Target: UBC core domain-containing protein, from Opisthokonta: MSTPARRRLMRDFKRIQQDTASASGGISASPLADNVMIWNAIIIGPEDTPFEDGTFRLRLTFDEQYPNKPPQVKFTSEIFHPNVYATGDLCLDILQNRWSPTYDVASILTSIQSLLNDPNISSPANSEAAALYKDHRNRGEELG
Starting binder, the first current lead: MRERERRREKQIERILQFMIEQYQQSKQFLKKLAEDGDGDEDDELFVQEYEQIAEEIMKEARKKIAKLMRRREQ

Predicted structure:
Amino acid sequence: MSTPARRRLMRDFKRIQQDTASASGGISASPLADNVMIWNAIIIGPEDTPFEDGTFRLRLTFDEQYPNKPPQVKFTSEIFHPNVYATGDLCLDILQNRWSPTYDVASILTSIQSLLNDPNISSPANSEAAALYKDHRNRGEELG
Amino acid sequence: MRERERRREKQIERILQFMIEQYQQSKQFLKKLAEDGDGDEDDELFVQEYEQIAEEIMKEARKKIAKLMRRREQ
Repeated sequence: MSTPARRRLMRDFKRIQQDTASASGGISASPLADNVMIWNAIIIGPEDTPFEDGTFRLRLTFDEQYPNKPPQVKFTSEIFHPNVYATGDLCLDILQNRWSPTYDVASILTSIQSLLNDPNISSPANSEAAALYKDHRNRGEELG
Repeated sequence: MRERERRREKQIERILQFMIEQYQQSKQFLKKLAEDGDGDEDDELFVQEYEQIAEEIMKEARKKIAKLMRRREQ
């Protein structure tokens, strides 16, 4: 029997596939073949950023409280970014204390893509990346 | 200038290949869900609707990949 979380994830899947088909966002995501509660995702790095040449893979893990509770989100590609821990876990307020049930998979991935474009260097998960990002803004050096 | 365009084309190709692979996996999952369903009408209707949309997405992705491959054949 389908649960409310599983029904919501099927609607999220439809939306993200439609957005990807328009070729507009540089994001794509899909559940695993045998578990709708775990998704693989990919994001193209935003233009005019140190990440513009990258394609970044993520994993989203949901439970039955979704969409009342955000998923766990982890980069599975290597990424050097002020708001991403060495483990791949990321710090993003909508995945924590600013979560809203109105957010869905597409909006989560779009927000992560925006985080690549505009890091929060005031409270970094990676202090070395944050320091280099400040220098990159001032000198145009690439953050990798 | 041509190097940056080639890099972007490779990125687009990677996301399109990801879409194709993920669609094929999701199609198998949704097919199993429909076969193993215990009469949940909402799941059956969603699977029917998704298959139509997904086939169009796959057709467009394969067209874009074919265009990229033809451009590299020069």

Nothing here was tested in the laboratory: the structures, and every effect on binding, are a model's predictions.

## Step 1: Ile15 and Phe29

Is complex formation with the target favoured or disfavoured by Ile15 to Leu together with Phe29 to Tyr?

Prediction: Neither; formation is essentially unaffected, and the current lead stays.

Both residues sit on the binder's helix 1. Ile15 packs against the target's Gly26, Ile42 and Ile44; Leu15 keeps Gly26 and Ile44, gives up Ile42 and adds Ile27 and Ser28. Phe29 lies on the target's Ala33, Asp34 and Val36, and Tyr29 keeps all but Val36. A likely reason for the tie is that each swap preserves the main character of the side chain, greasy at 15 and aromatic at 29.

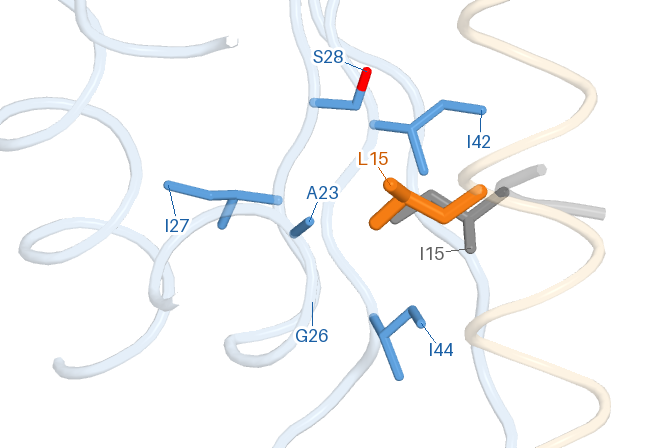
Ile15 to Leu on the binder, with the old side chain gray, the new one orange, and the target's Ala23, Gly26, Ile27, Ser28, Ile42 and Ile44 in blue. Throughout, dashed lines are the polar contacts of just the one model drawn; the description keeps to bonds found in a majority of the models.

## Step 2: Gln11 and Phe29

Does pairing Gln11 to Met with Phe29 to Gly strengthen how the binder holds onto the target?

Prediction: No, binding stays roughly where it was, so the lead is unchanged.

On helix 1, Gln11 hydrogen-bonds to the backbone of the target's Glu52, Asp53 and Gly54. Met11 cannot replace those bonds, though it still packs along residues 52 to 55. Gly29 has no side chain and leaves only a faint touch on Ala33. Elsewhere, the binder's Arg8 gains a hydrogen bond to the backbone of Glu52. Perhaps that new bond offsets some of the loss, or perhaps neither original side chain contributes much; the pair cannot tell us which.

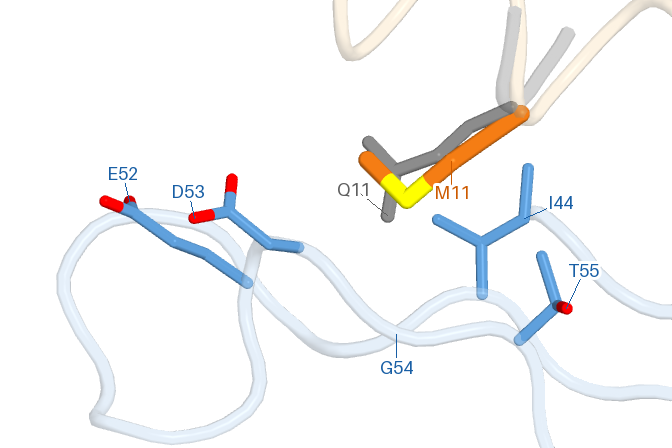
Gln11 to Met on the binder, beside the target's Ile44, Glu52, Asp53, Gly54 and Thr55.

## Step 3: Gln25

If you tried Gln25 to Tyr in the binder, what outcome for binding would you anticipate?

Prediction: Essentially no change; the current lead holds its place.

Gln25, on helix 1, packs on the target's Ala33, and so does Tyr25. The larger ring finds no additional partner of its own. Around it, the binder's Ser26 gains a hydrogen bond to the backbone of Pro31, while Glu49 loses its salt bridge with the target's Lys14. Gains and losses of this kind may simply cancel.

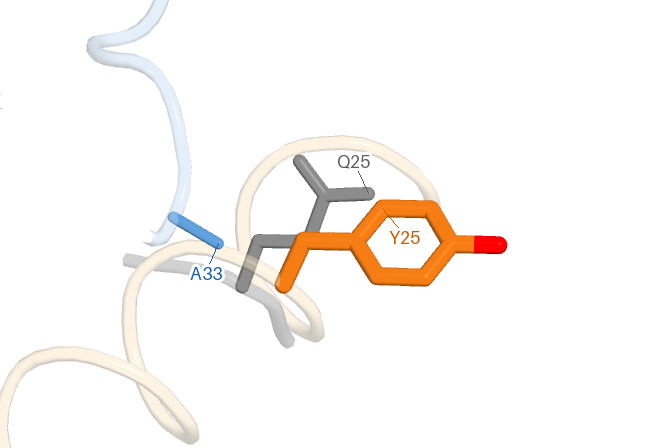
Gln25 to Tyr on the binder, next to the target's Ala33.

## Step 4: Phe46

Quick question: does Phe46 to Met make the binder bind the target better?

Prediction: No, binding stays about the same, and the lead does not move.

Phe46 is on helix 2 and rests on the target's Met10. Met46 rests there too. Both side chains are large and hydrophobic, which probably explains why the model hardly distinguishes them. The other changes are small: the binder's Met19 and Ile57 pick up the target's Gln17 and Gln18, while Gln11 and Glu49 lose packing on Thr55 and Lys14.

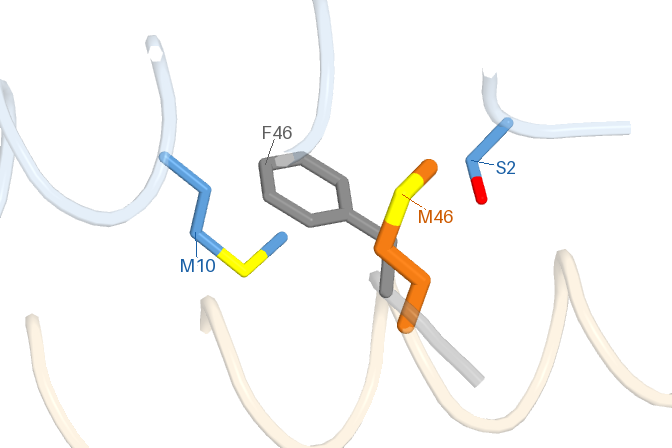
Phe46 to Met on the binder, with the old binder laid onto the new pose and the target's Ser2 and Met10 drawn.

## Step 5: Arg14, Phe29 and Leu33

Would ordering Arg14 to Lys, Phe29 to Trp and Leu33 to Ile give a better binder than the current lead?

Prediction: No, an equivalent binder; the lead carries on as it is.

All three lie on helix 1. Lys14 packs on the target's Thr55 just as Arg14 does, and both are positively charged. Trp29 keeps Ala33 and Val36 but exchanges Asp34 for Pro31. Residue 33 has no steady contact in either form. Each swap is chemically conservative, which fits the flat result.

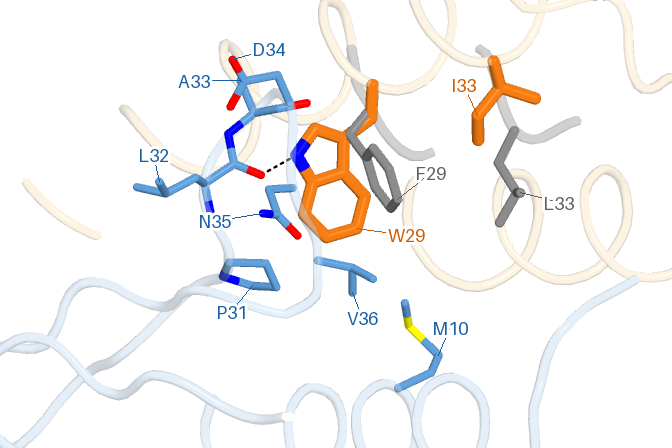
Phe29 to Trp and Leu33 to Ile on the binder, near the target's Met10, Pro31, Leu32, Ala33, Asp34, Asn35 and Val36.

## Step 6: Met19

Is complex formation with the target favoured or disfavoured by Met19 to Tyr?

Prediction: Neither; formation is about as likely as before, and the lead remains.

Met19, on helix 1, packs on the target's Thr20, and Tyr19 does the same. The binder nevertheless shifts its position. Arg14 gains a hydrogen bond to the backbone of Asp53 and Ile15 reaches Ala23, while Gln11 loses its bond to the backbone of Gly54 and Phe29 loses Asp34. The bulkier ring may be what prompts the shift, with gains and losses roughly balancing.

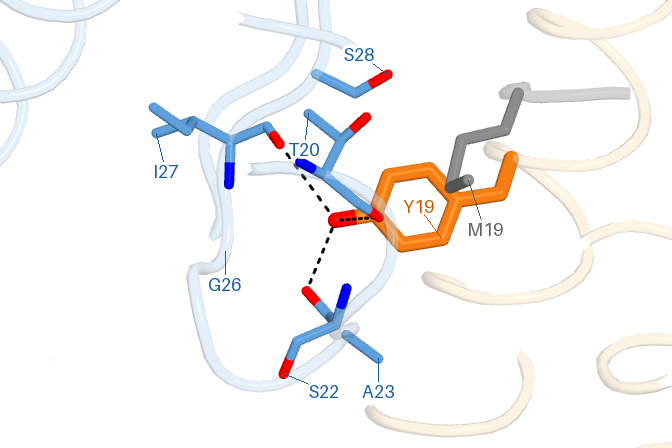
Met19 to Tyr on the binder, with the target's Thr20, Ser22, Ala23, Gly26, Ile27 and Ser28.

## Step 7: Arg4 and Asp40

Does combining Arg4 to His with Asp40 to Thr strengthen the binder's grip on the target?

Prediction: No, the grip stays much the same; the current lead is kept.

Arg4, near the start of helix 1, forms a salt bridge with the target's Glu52. His4 only grazes that residue, as expected of a shorter side chain that is often uncharged. Asp40, in the loop between the helices, lightly touches Met1 and Ser2; Thr40 lightly touches Arg7 instead. The tie suggests that the salt bridge at this edge is worth little, although a second swap came with it.

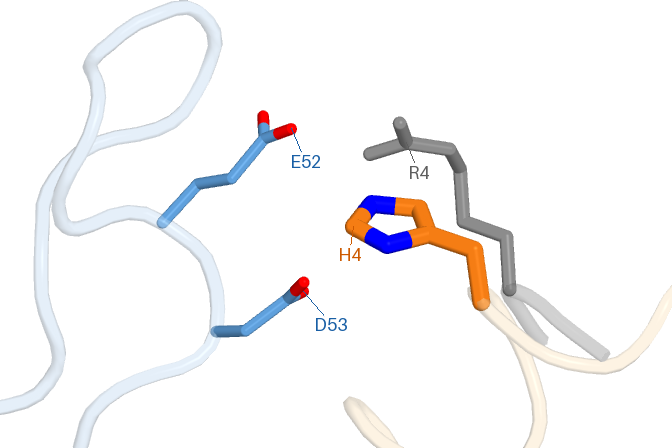
Arg4 to His on the binder, facing the target's Glu52 and Asp53.

## Step 8: Asp38 and Asp40

If you tried Asp38 to Arg and Asp40 to Ser in the binder, what would you anticipate?

Prediction: Essentially no change, so the lead stays put.

Both positions are in the loop. The two aspartates only brush the start of the target, Asp38 at Met1 and Asp40 at Met1 and Ser2. Arg38 and Ser40 make no steady contact at all. Even reversing a charge seems to matter little where there was hardly any contact to lose.

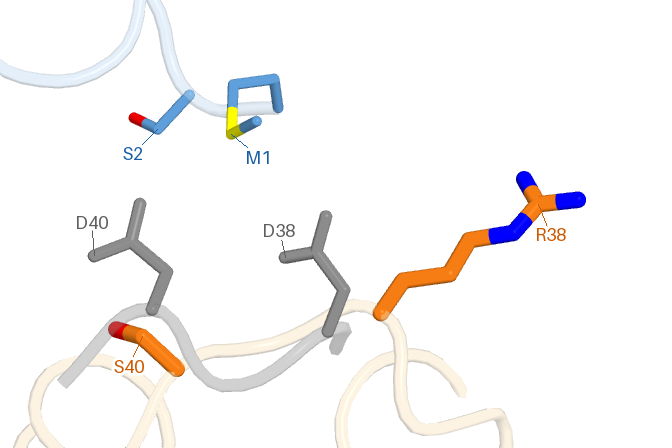
Asp38 to Arg and Asp40 to Ser on the binder, near the target's Met1 and Ser2.

## Step 9: Ser26, Phe29 and Asp43

Quick question: do Ser26 to Tyr, Phe29 to Tyr and Asp43 to Gln together make the binder bind better?

Prediction: Yes, binding goes up, and this triple swap becomes the current lead.

Ser26, on helix 1, barely meets the target's Ser30 and Pro31. Tyr26 hydrogen-bonds to the backbone of Pro31 and packs on Leu32 and Ala33. On helix 2, Asp43 merely brushes Ser2, whereas Gln43 hydrogen-bonds to the backbone of Leu32, Ala33 and Val36 and packs on residues 33 to 35. Tyr29 keeps Ala33 and Asp34 but not Val36. Away from the swaps, Glu21 gains a salt bridge with the target's Arg57. The new bonds to the 31 to 36 loop plausibly account for the gain, but the three swaps are not separated.

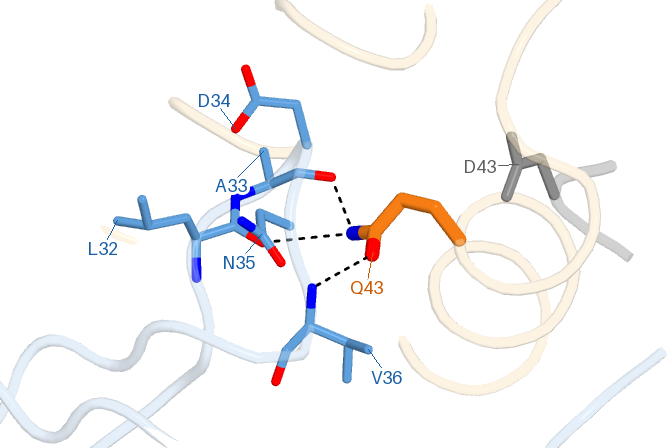
Asp43 to Gln on the binder, with the old binder laid onto the new pose and the target's Leu32, Ala33, Asp34, Asn35 and Val36 drawn.

## Step 10: Phe18 and Tyr26

Would ordering Phe18 to Leu with Tyr26 to Asp give a better binder than the current lead?

Prediction: No, a worse binder; the lead from Step 9 stands.

Phe18, on helix 1, packs across the target's Ser28, Ala29, Asn40, Ala41 and Ile42. Leu18 loses all of them and only grazes Arg57. Asp26 still packs on Ala33 but loses the hydrogen bond to Pro31's backbone. The binder also shifts, and Glu21 loses its salt bridge with Arg57. Losing aromatic bulk at 18 and at 26 probably both hurt, in shares this pair cannot reveal.

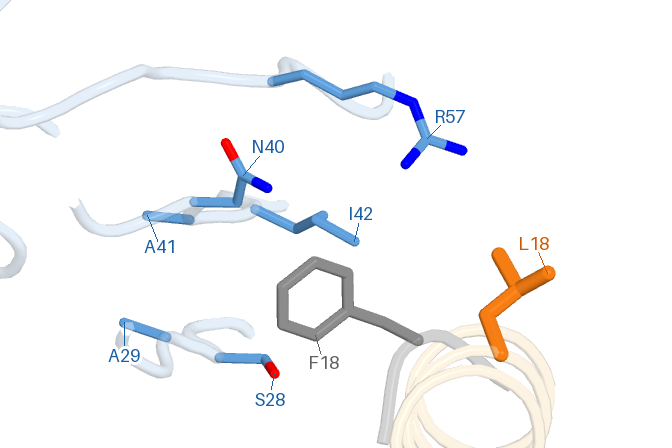
Phe18 to Leu on the binder, with the target's Ser28, Ala29, Asn40, Ala41, Ile42 and Arg57.

## Step 11: Phe18 and Asp42

Is complex formation favoured or disfavoured by Phe18 to Leu plus Asp42 to Pro?

Prediction: Strongly disfavoured; the current lead is untouched.

In the lead, Phe18 again covers residues 28, 29 and 40 to 42 of the target. Asp42, on helix 2, forms a salt bridge with the target's Arg6 and a hydrogen bond to the backbone of Ser2. With both swaps made, the model no longer places the binder reliably, so there are no new contacts to compare. Proline has neither the charge nor the polar side chain of aspartate, which may add to the loss at 18, but the two effects remain tangled.

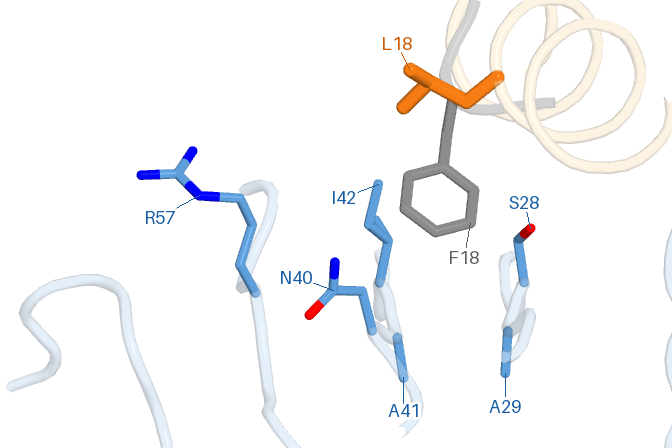
Phe18 to Leu on the binder, shown with the target's Ser28, Ala29, Asn40, Ala41, Ile42 and Arg57.

## Step 12: Glu21, Glu41 and Ile53

Do Glu21 to Tyr, Glu41 to Arg and Ile53 to Met strengthen how the binder holds on?

Prediction: No, binding stays roughly level, and the lead is retained.

Tyr21, on helix 1, cannot keep Glu21's salt bridge with the target's Arg57. On helix 2, residue 41 goes from a faint touch on Met1 to nothing steady, while Met53 keeps Ile53's packing on Lys14 and adds Gln17. The extra packing may compensate for the lost salt bridge, though the combination leaves that open.

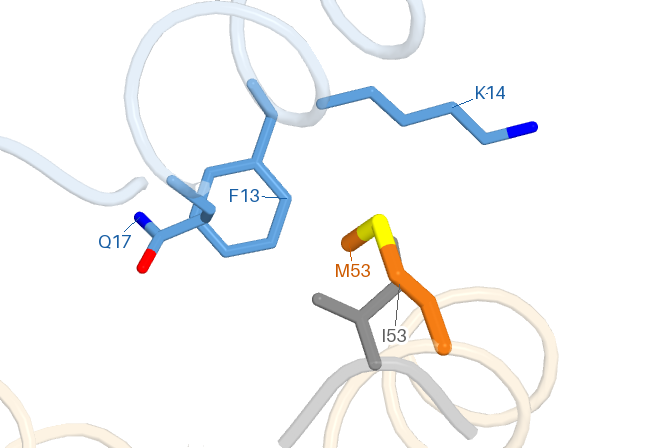
Ile53 to Met on the binder, against the target's Phe13, Lys14 and Gln17.

## Step 13: Ile57 and Glu60

If you tried Ile57 to Gly and Glu60 to Lys in the binder, what would you anticipate?

Prediction: An improvement, and the pair joins the current lead.

Both sit on helix 2. Ile57 packs on the target's Gln17, and Gly57 barely reaches it. Glu60 has no steady contact, whereas Lys60 hydrogen-bonds to the backbone of Gln18 and packs on Gln18 and Thr20. Ile53 also gains Gln17. The new reach of Lys60 is the most visible gain, so it may be the source, but glycine's part is not isolated.

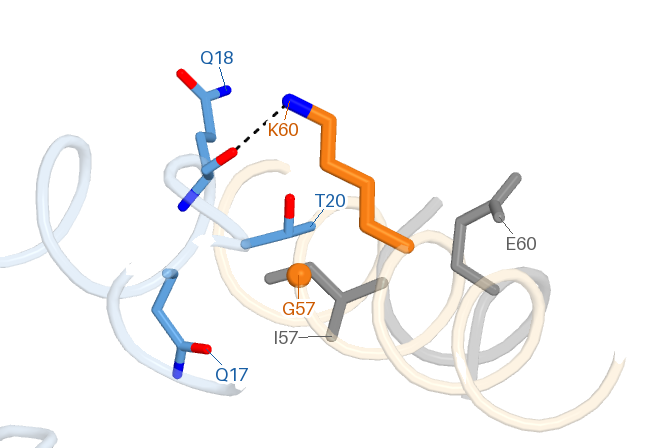
Ile57 to Gly and Glu60 to Lys on the binder, near the target's Gln17, Gln18 and Thr20.

## Step 14: Ile53 and Ala54

Quick question: does Ile53 to Leu with Ala54 to Ser make the binder bind better?

Prediction: Yes, binding goes up again, and the lead now includes both swaps.

These are helix 2 neighbours. Leu53 packs on the target's Phe13, Lys14 and Gln17, exactly the residues Ile53 meets. Ser54 brushes Phe13 and Gln17 just as Ala54 does. The direct contacts therefore do not explain the gain. Nearby, Tyr50 gains a hydrogen bond to Ser30, Arg7 a salt bridge with Glu52, and Glu56 packing on Gln18; these may contribute.

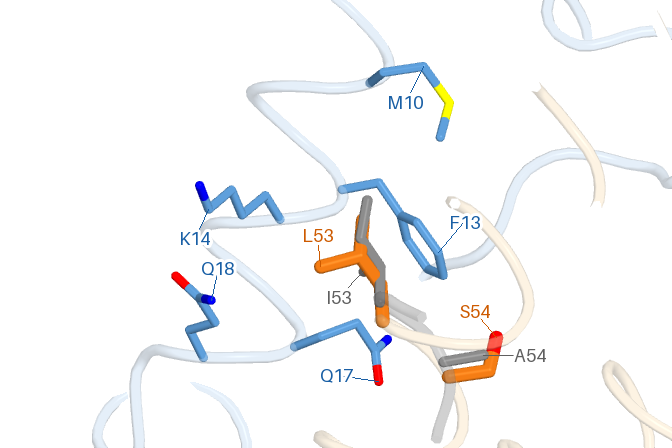
Ile53 to Leu and Ala54 to Ser on the binder, with the target's Met10, Phe13, Lys14, Gln17 and Gln18.

## Step 15: Asp42

Would ordering Asp42 to Glu give a better binder than the current lead?

Prediction: No, an equivalent one; the lead stays.

In this lead, Asp42 packs on the target's Met1 and hydrogen-bonds to its backbone. Glu42 does both and adds a bond to the backbone of Ser2. Both side chains are acidic, and the extra bond appears to bring little, perhaps because the chain end is flexible.

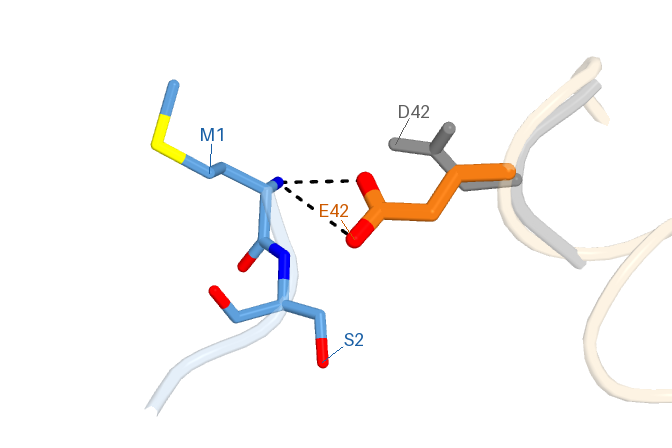
Asp42 to Glu on the binder, beside the target's Met1 and Ser2.

## Step 16: Val47 and Glu56

Is complex formation favoured or disfavoured by Val47 to Asn combined with Glu56 to Gln?

Prediction: Strongly disfavoured, so the lead is left alone.

Both are on helix 2. Glu56 packs on and hydrogen-bonds to the target's Gln18; Gln56 does neither steadily. Residue 47 has no steady contact before or after. The binder's Gln22 also loses a hydrogen bond to Asn40. These losses look too small for so large a drop. Replacing greasy valine with polar asparagine might disturb the binder itself, but the contacts cannot show it.

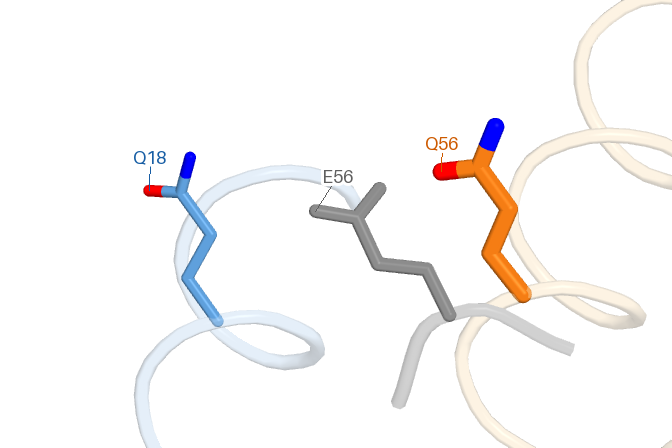
Glu56 to Gln on the binder, next to the target's Gln18.

## Step 17: Tyr50

Does Tyr50 to Leu strengthen how the binder holds onto the target?

Prediction: Yes, it strengthens binding, and Leu50 enters the current lead.

Tyr50, on helix 2, packs on the target's Phe13 and Pro31 and hydrogen-bonds to Ser30. Leu50 gives up that bond, keeps the packing and adds Met10. Meanwhile Gln25 gains hydrogen bonds to the backbone of Pro31 and Ala33, and Tyr26 gains one to Pro31's backbone. This swap stands alone, so the gain belongs to it; a purely hydrophobic side chain seems to suit this greasy patch.

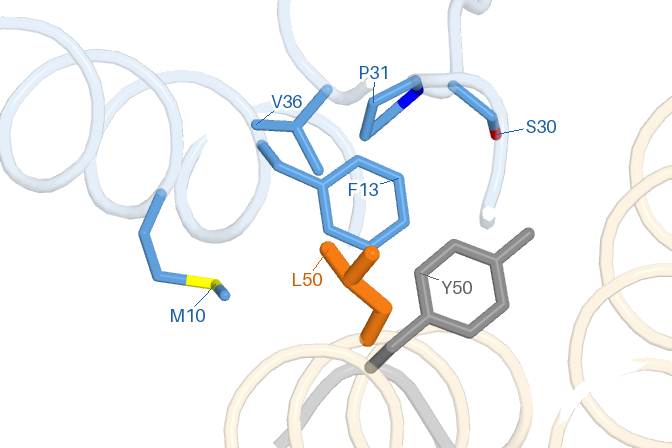
Tyr50 to Leu on the binder, with the target's Met10, Phe13, Ser30, Pro31 and Val36.

## Step 18: Gln22 and Val47

If you tried Gln22 to Phe and Val47 to Asn in the binder, what would you anticipate?

Prediction: A steep decline; the current lead is not replaced.

Gln22, on helix 1, packs on the target's Ser30, and Val47, on helix 2, lightly touches Ala33. With Phe22 and Asn47, the model finds no dependable arrangement of the complex, so the contacts offer no explanation. A large greasy ring replacing a polar side chain at 22 may be unwelcome, and Asn47 may be too; this pair does not separate them.

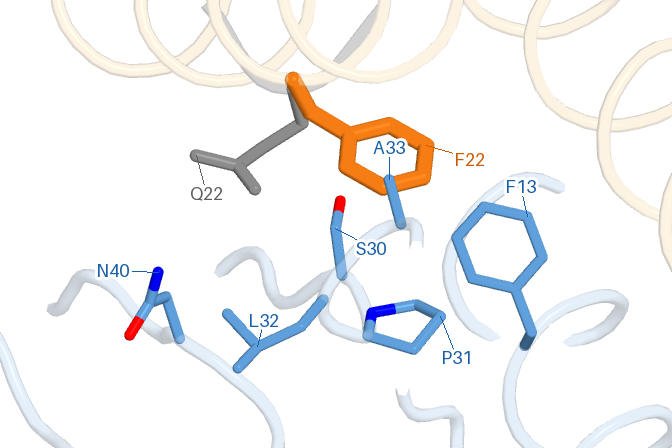
Gln22 to Phe on the binder, near the target's Phe13, Ser30, Pro31, Leu32, Ala33 and Asn40.

## What this target wants from a binder

The best design overall is the lead set at Step 17, predicted to bind far better than the starting binder: MRERERRREKQIERILQFMIEQYQQYKQYLKKLAEDGDGDEDQELFVQELEQLSEEGMKKARKKIAKLMRRREQ

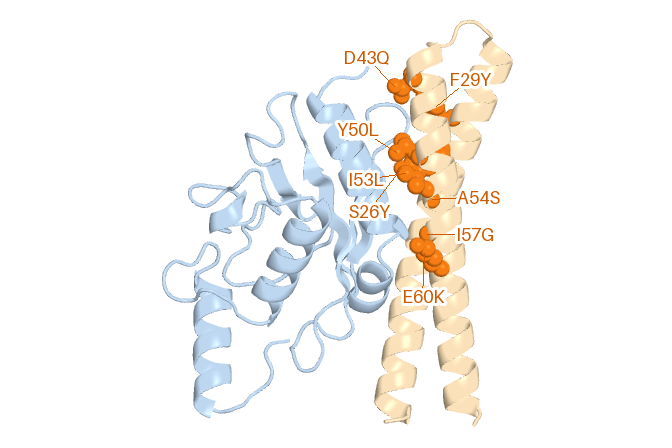
The whole final complex, with the target pale blue, the binder pale orange, and the side chains that differ from the start as orange spheres.

The predictions favor a two-helix grip. On helix 1, position 15 wants a greasy side chain against the target's Ile42 and Ile44 region, and Ile and Leu serve about equally. Position 18 looks best as Phe, spread over Ser28, Ala29 and Asn40 to Ile42; both designs with Leu there fall, though each carries a second swap.

The target's 31 to 36 loop favors side chains that combine reach with hydrogen bonding: Tyr26 and Gln43 arrive together in a winning step, so their shares are unknown. Position 29 is tolerant, since Tyr, Trp and even Gly cost little in the combinations tried.

On helix 2, position 50 favors Leu over Tyr against Met10, Phe13 and Pro31, the clearest single lesson here. Position 53 accepts Ile, Met or Leu, all hydrophobic. Position 60 probably favors Lys, which reaches Gln18 and Thr20. Position 42 does well with an acid, Asp or Glu, near the start of the target.

What should be avoided? Above all, Asn at 47, present in two steep declines though never tested alone. Treat Leu at 18, Pro at 42, Phe at 22 and Gln at 56 with similar caution, each with its doubt. Effort spent on loop positions 38 and 40, or on the salt bridge at position 4, is predicted to return little.